# Fitting a nanobody to a bacterial SnoaL-like domain

The site on this bacterial SnoaL-like domain-containing protein poses a mixed chemical problem. Leucine and methionine side chains offer greasy surface, but they lie among acids, lysines and polar strands. A nanobody must cover the former without stranding the latter away from water. Nothing here was assayed: all structures and effects on binding are a model's predictions.

Target sequence: MKKYLITLLIINFFSLGCENQKNITDDQVINIVREFFDAFDVNNKDRDKNLSKIVTDDFIICELGKFYKLDEFLDLVDPMLSSMISTSWNLTDHVVTIDNGIAHSFHNNSGVFTNVDENGVKTNTHMKWLESALVVNEQGSLKLKYYQSENISSKVDTIQ

Starting nanobody: QVQLVESGGGSVQAGGSLRLSCAASGNTSGILGYGWFRQAPGKEREGVAALDLFTGLTYYADSVKGRFTVSLDNAKNTVYLQMNSLKPEDTALYYCAATKKFNPGRLGSPDFYDYWGQGTQVTVSA

Backbone model:
Amino acid sequence: MKKYLITLLIINFFSLGCENQKNITDDQVINIVREFFDAFDVNNKDRDKNLSKIVTDDFIICELGKFYKLDEFLDLVDPMLSSMISTSWNLTDHVVTIDNGIAHSFHNNSGVFTNVDENGVKTNTHMKWLESALVVNEQGSLKLKYYQSENISSKVDTIQ
Amino acid sequence: QVQLVESGGGSVQAGGSLRLSCAASGNTSGILGYGWFRQAPGKEREGVAALDLFTGLTYYADSVKGRFTVSLDNAKNTVYLQMNSLKPEDTALYYCAATKKFNPGRLGSPDFYDYWGQGTQVTVSA
């Protein structure tokens, strides 16, 4: 009697969870984009594990006038990240559109990166992008399928 | 490894223009910067113009500002140097260079670059 009652409650709980997954929210889409940048934080030691959970197997990012698979993009950014002691991204002004388990968003992104050179000189690089993301539901998980960035300004300051 | 091949050098009268090209081939993934350098006989190699791919920031030597323009066709892995209003003091062997390192503050420094072309001669007569 108690065993079957627990089973019935679990079934109802899963049914409610499945209906909630059908109702993708703007905040969930914004969060998956934030998680992508959190994975690239220079202090994150679990980047590849984190990325494997949040991008599709066929993920593409468009940056610098080229399309990159994830591994190609990591090869591009790894030399950059190796000289950075601090990374920061501030994503703002999100516009999200959701239809049938697919979402598109676009936003502004402001980044600040602190580098140190071989002589110990520190600089800040300030960058701004306009970005967009395609998010899909893959077997109950939201994942990035496509990401696009357009750099609109950059500057470098030496830290005194 | 990365191979860099310069072209477009030659002789021109003062006030003329030339466009240098540098084609990159081989393992070009991860290149983050391209630079143009020059060396006149008896002088040290100096930075002329450079571009950081990630930020789009550029470097120009003071002696070429407003006259030279660096640009990149990243799809073709080809960097260009448009040289206008050429002067006799621009006469040099011009080198293309590339780096996989990131530091926009070091774009003009020869020791920042890992890969070098053979050079193309530019001669500007009075």

Numbering runs sequentially along each chain rather than by an antibody scheme. Mutations are always in the nanobody, and each variant is compared with the working design, the best so far.

Initially, Leu32 in CDR1, Phe54 in CDR2 and Phe102 in CDR3 gather around target Met80, while framework Asn74 and Asn77 hydrogen-bond to target Lys66.

## Gly105 to Leu

Gly105, in CDR3, makes no steady contact with the target. Leucine here is predicted to be advantageous and enters the working design. It packs against target Val156 and Thr158, probably covering strand surface that glycine leaves bare.

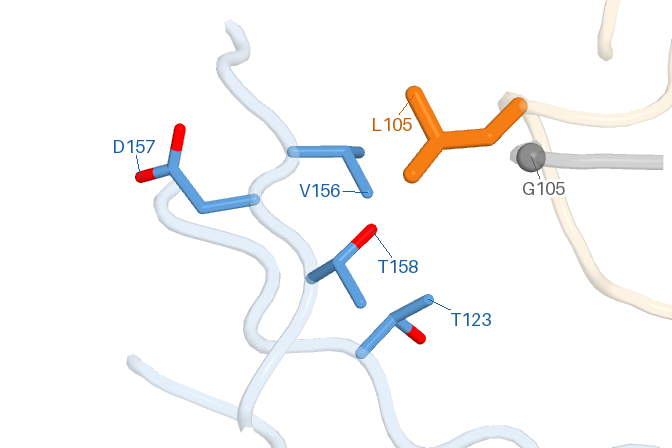
Gly105 (gray) to Leu (orange), beside target Val156 and Thr158 (blue). Here and below, any dashes link polar atoms that lie close in one sampled model; the text follows the consensus of the predictions, so the two can differ.

## Leu105 to Tyr

The new leucine rests on target Val156 and Thr158. Exchanging it for tyrosine is predicted to be damaging, so leucine stays. Tyrosine reaches target Thr123 and hydrogen-bonds to the Val156 backbone, but nanobody Lys101 loses a salt bridge to target Glu118. The ring may be awkwardly large.

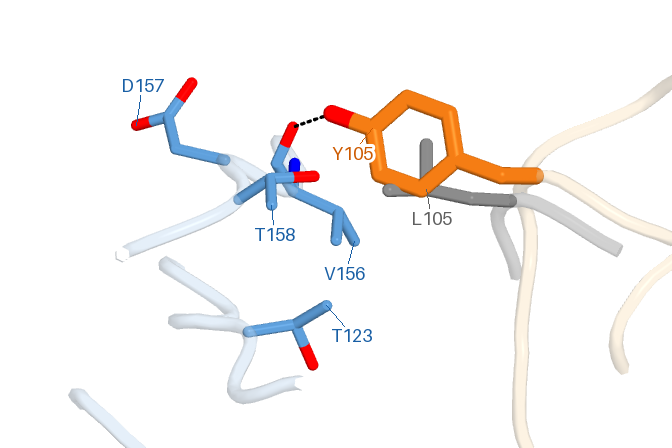
Leu105 to Tyr, near target Thr123, Val156 and Thr158.

## Phe102 to Trp

Phe102 lies against target Met80 and Asn115. Tryptophan is predicted to be severely damaging and is dropped. The nanobody shifts, and the indole meets target Leu64, Met80 and Met127. In this background, the larger ring seems not to fit without disturbing the pose.

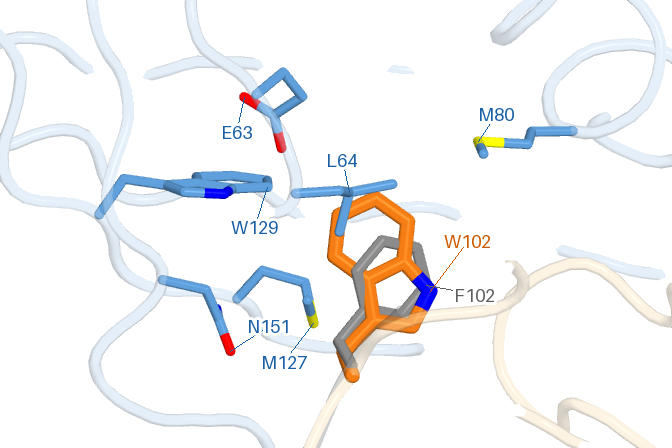
Phe102 to Trp, with the old binder overlaid on the new pose, near target Leu64, Met80 and Met127.

## Ser29 to Arg and Gly30 to Leu

In CDR1, Ser29 grazes target Asp75, and Gly30 skims Asp75, Leu76 and Pro79. The pair of mutations is predicted to be advantageous, and both are kept.

Arg29 forms a salt bridge with target Glu72, packs against Lys66, and hydrogen-bonds to the Phe67 backbone and, through its own backbone, to Tyr68. Leu30 settles on target Asp75 and Leu76. Longer side chains apparently close a gap, though this variant cannot divide the credit.

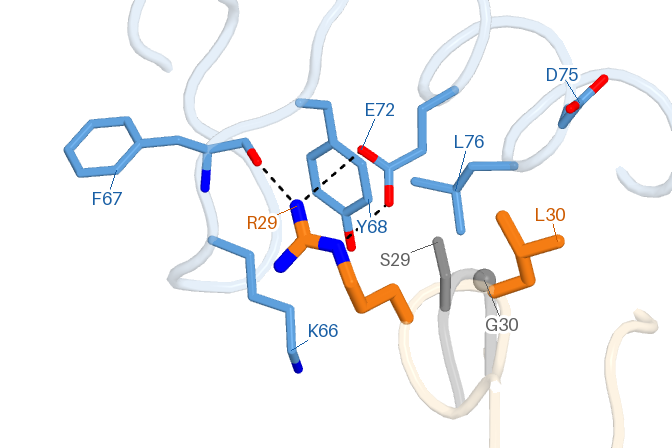
Ser29 to Arg and Gly30 to Leu, with the old binder overlaid on the new pose, near target Tyr68, Glu72 and Leu76.

## Leu105 to Tyr alongside Arg29 and Leu30

Leu105 now touches target Thr123 and Val156. Once more tyrosine is predicted to be damaging, and leucine remains. The ring keeps both contacts and adds a hydrogen bond to the Val156 backbone, so the contacts leave the loss unexplained.

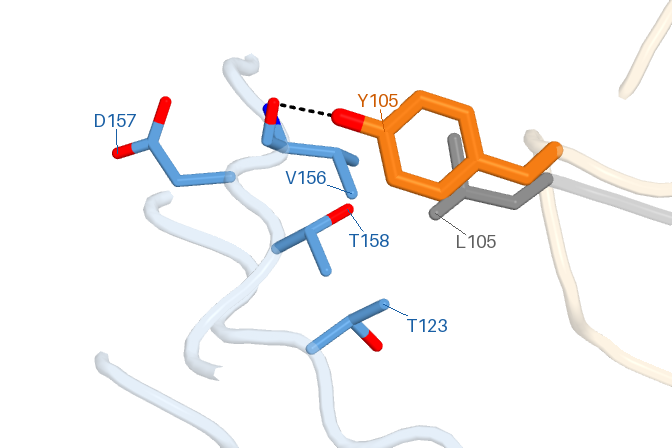
Leu105 to Tyr, beside target Thr123 and Val156.

## Lys100 to Met, Phe102 to Tyr and Arg106 to Asp

In CDR3, Lys100 brushes target Pro79, Phe102 contacts Met80, Met84, Asn115 and Thr125, and Arg106 pairs with Glu118. This combination is predicted to be highly damaging and is discarded. The model finds no reliable placement for the nanobody. Aspartate could repel target Glu118, but any of the three might be responsible.

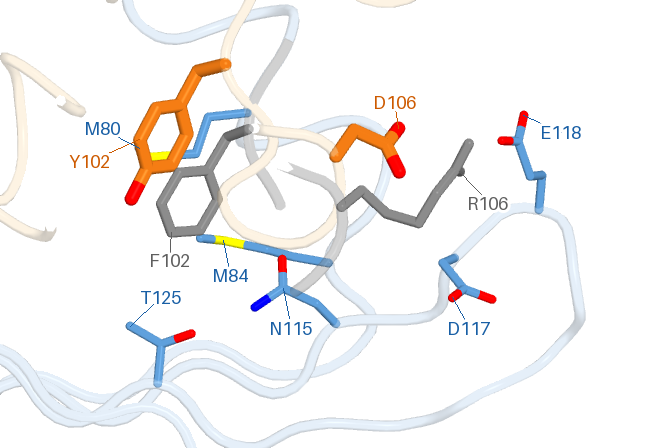
Phe102 to Tyr and Arg106 to Asp, with target Met80, Met84 and Glu118.

## Gly33 to Ala, Gly56 to Arg and Phe102 to Trp

Neither Gly33 in CDR1 nor Gly56 in CDR2 has a steady partner, while Phe102 occupies its patch by target Met80. Together the mutations are predicted to be advantageous, and all three carry forward.

Arg56 packs against target Asn151 and hydrogen-bonds to its side chain and backbone. Ala33 makes no steady contact. Trp102 retains phenylalanine's four partners, so the remodelled loops may now accommodate it. That does not show that tryptophan itself helps.

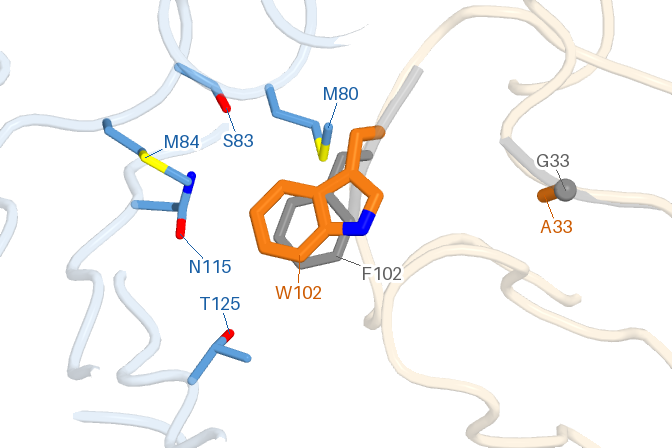
Phe102 to Trp and Gly33 to Ala, with target Met80, Met84, Asn115 and Thr125.

## Arg29 to His and Arg106 to Gln

These arginines form salt bridges with target Glu72 and Glu118, respectively. Replacing both is predicted to be severely damaging, so they stay. The nanobody docks differently, with His29 at target Lys155 and Val156 and Gln106 lacking a steady partner. Losing two charge pairs plausibly unseats it.

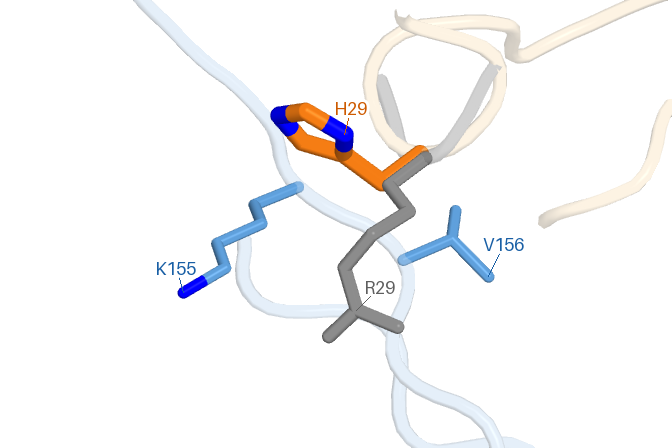
Arg29 to His, with the old binder overlaid on the new pose, near target Lys155 and Val156.

## Leu53 to Tyr and Trp102 to Gly

Leu53, in CDR2, leans on target Leu64, and Trp102 covers the patch around Met80 and Met84. The variant is predicted to be very damaging and is set aside. Tyr53 adds a hydrogen bond to the target Leu64 backbone, but Gly102 only skims the helix. The space vacated by the ring is the likelier cause.

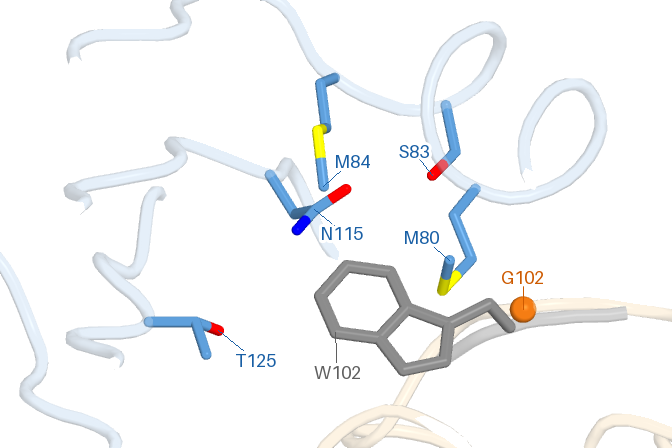
Trp102 to Gly, beside target Met80, Met84, Asn115 and Thr125.

## Arg29 to Ser and Leu30 to Arg

Arg29 engages target Lys66 through Tyr68 and Glu72, while Leu30 lies on Asp75 and Leu76. Moving the arginine along by one is predicted to be strongly damaging, and the working design stands. Arg30 packs on target Asp75 without a salt bridge, and Ser29 hardly reaches Leu76. The placement of the charge seems to matter.

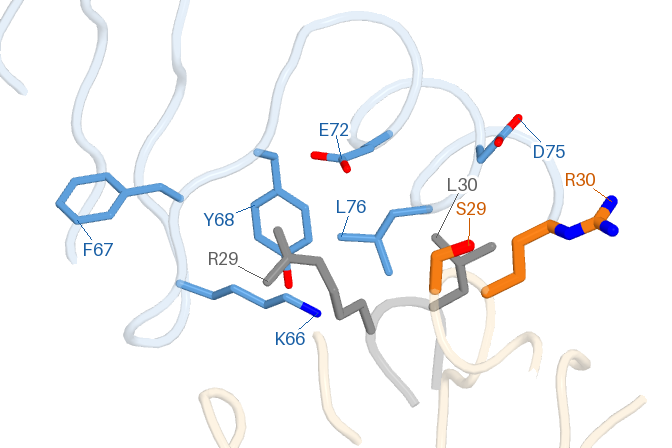
Arg29 to Ser and Leu30 to Arg, near target Glu72, Asp75 and Leu76.

## Leu105 to Ser

Leu105 still sits on target Thr123 and Val156. Serine is predicted to be tolerated, with no real change, and is not adopted. It touches both only lightly, suggesting that leucine's packing matters less now that other contacts have been added.

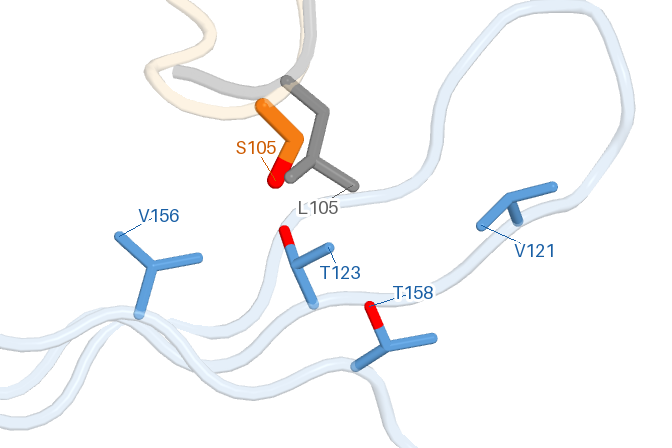
Leu105 to Ser, near target Thr123 and Val156.

## Arg29 to Ser

Here Arg29, the partner of target Glu72, Phe67 and Tyr68, changes alone. Serine is predicted to be severely damaging, so arginine is retained. The nanobody takes another pose, with Ser29 at target Lys155 and Val156. This isolates Arg29 as a likely anchor, since serine has neither its reach nor its charge.

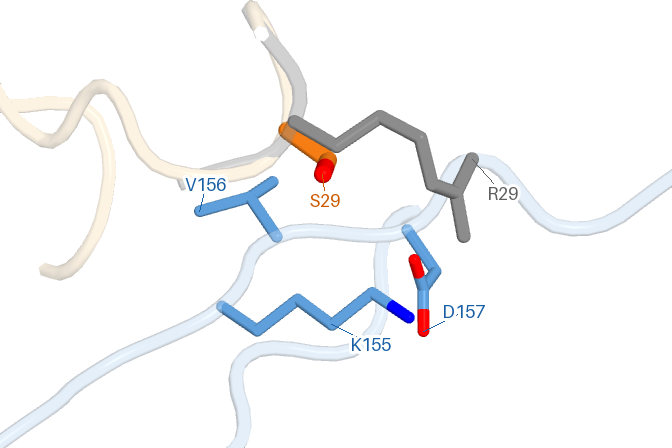
Arg29 to Ser, with the old binder overlaid on the new pose, near target Lys155 and Val156.

## Ile31 to Asn and Leu57 to Met

Ile31, in CDR1, grazes target Leu64, and Leu57, in CDR2, rests on Ser154. These mutations are predicted to be tolerated, with no clear gain, and neither is kept. Asn31 has no steady partner, while Met57 extends to target Val156. Both positions may be peripheral.

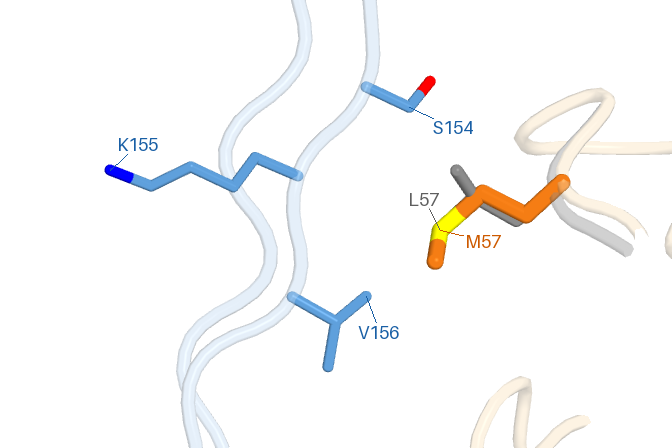
Leu57 to Met, beside target Ser154 and Val156.

## Leu30 to Pro and Lys101 to Pro

Leu30 contacts target Asp75 and Leu76, whereas Lys101 in CDR3 now has no steady partner. The two prolines are predicted to be highly damaging and are rejected. Pro30 scarcely meets target Leu76, Pro101 finds no steady contact, and Arg29 loses its hydrogen bond to target Tyr68. Proline's constrained backbone could distort either loop.

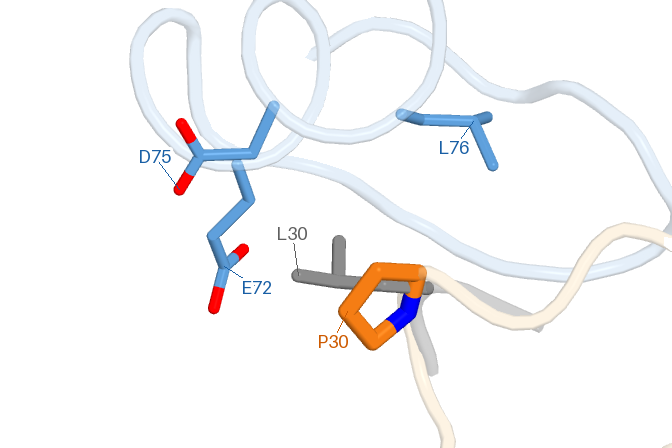
Leu30 to Pro, near target Glu72, Asp75 and Leu76.

## Lys100 to Ile

Lys100 makes only glancing contact with target Pro79. Isoleucine is predicted to be very damaging, and lysine stays. The pose changes, leaving Ile100 faintly touching target Ser154. Lost contacts at this position cannot explain that; perhaps lysine supports the shape of CDR3.

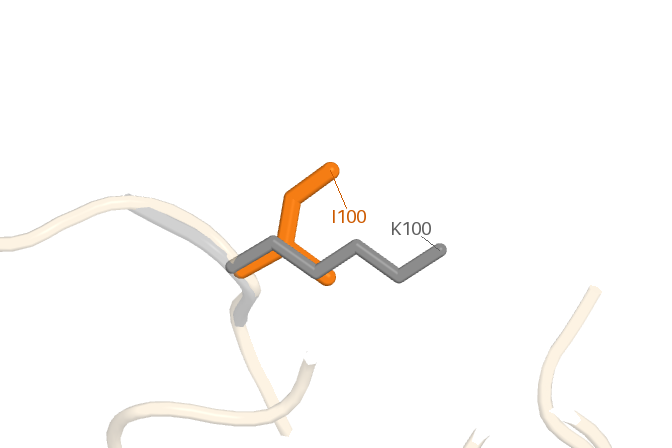
Lys100 to Ile, with the old binder overlaid on the new pose and no target residue close enough to draw.

## Leu32 to Phe and Phe54 to Pro

Leu32 packs against target Leu76 and Met80, and Phe54 against Leu64, Met80, Phe113 and Met127. This pairing is predicted to be severely damaging and is not retained. Phe32 gains target Pro79, but Pro54 gives up Phe113 and Met127. Losing that aromatic packing probably outweighs any gain.

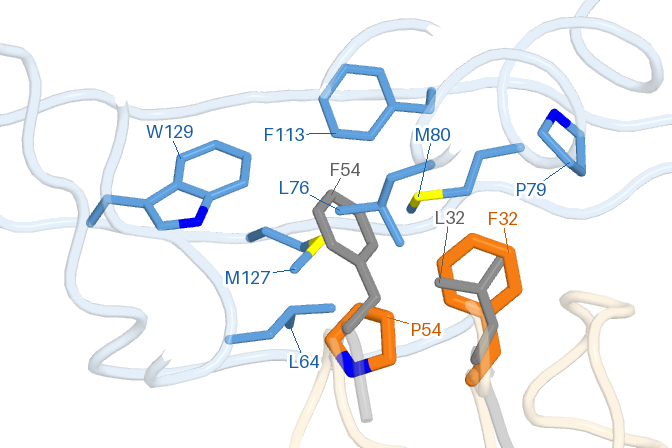
Leu32 to Phe and Phe54 to Pro, among target Leu76, Met80, Phe113 and Met127.

## What this target wants from a binder

The best design carries Arg29, Leu30, Ala33, Arg56, Trp102 and Leu105. It is predicted to bind far better than the starting nanobody, with a confidently modelled interface.

Final nanobody: QVQLVESGGGSVQAGGSLRLSCAASGNTRLILAYGWFRQAPGKEREGVAALDLFTRLTYYADSVKGRFTVSLDNAKNTVYLQMNSLKPEDTALYYCAATKKWNPLRLGSPDFYDYWGQGTQVTVSA

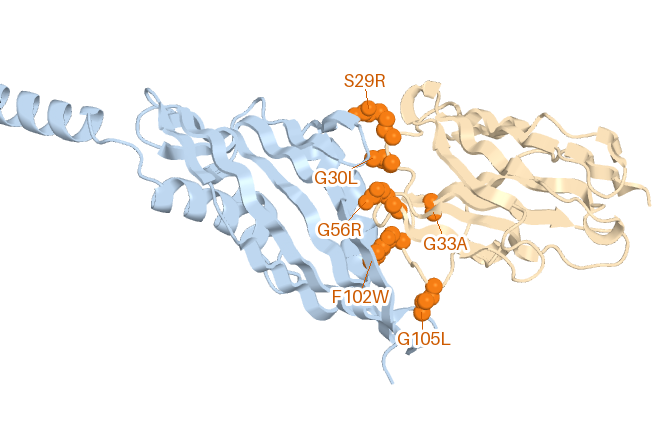
The final complex, with the target pale blue, the nanobody pale orange and mutated side chains as orange spheres.

The predictions favor a hydrophobic core around target Met80, with aromatic rings at nanobody positions 54 and 102 and leucines at 30 and 32. Tryptophan suits position 102 only in some backgrounds.

Around that core, they favor well-placed polar partners. Arg29 at target Glu72 has the firmest support. Arg56 at target Asn151 and Arg106 at target Glu118 fit chemically, though neither is tested alone. Position 105 accepts leucine or, in the final background, serine, and positions 31 and 57 appear permissive.

The predictions disfavor shortening Arg29, tyrosine at 105 and isoleucine in place of Lys100, as well as combinations that strip the core rings or put proline in the loops. An extra hydrogen bond is no guarantee of better predicted binding, and a residue that hardly meets the target may still matter to the pose.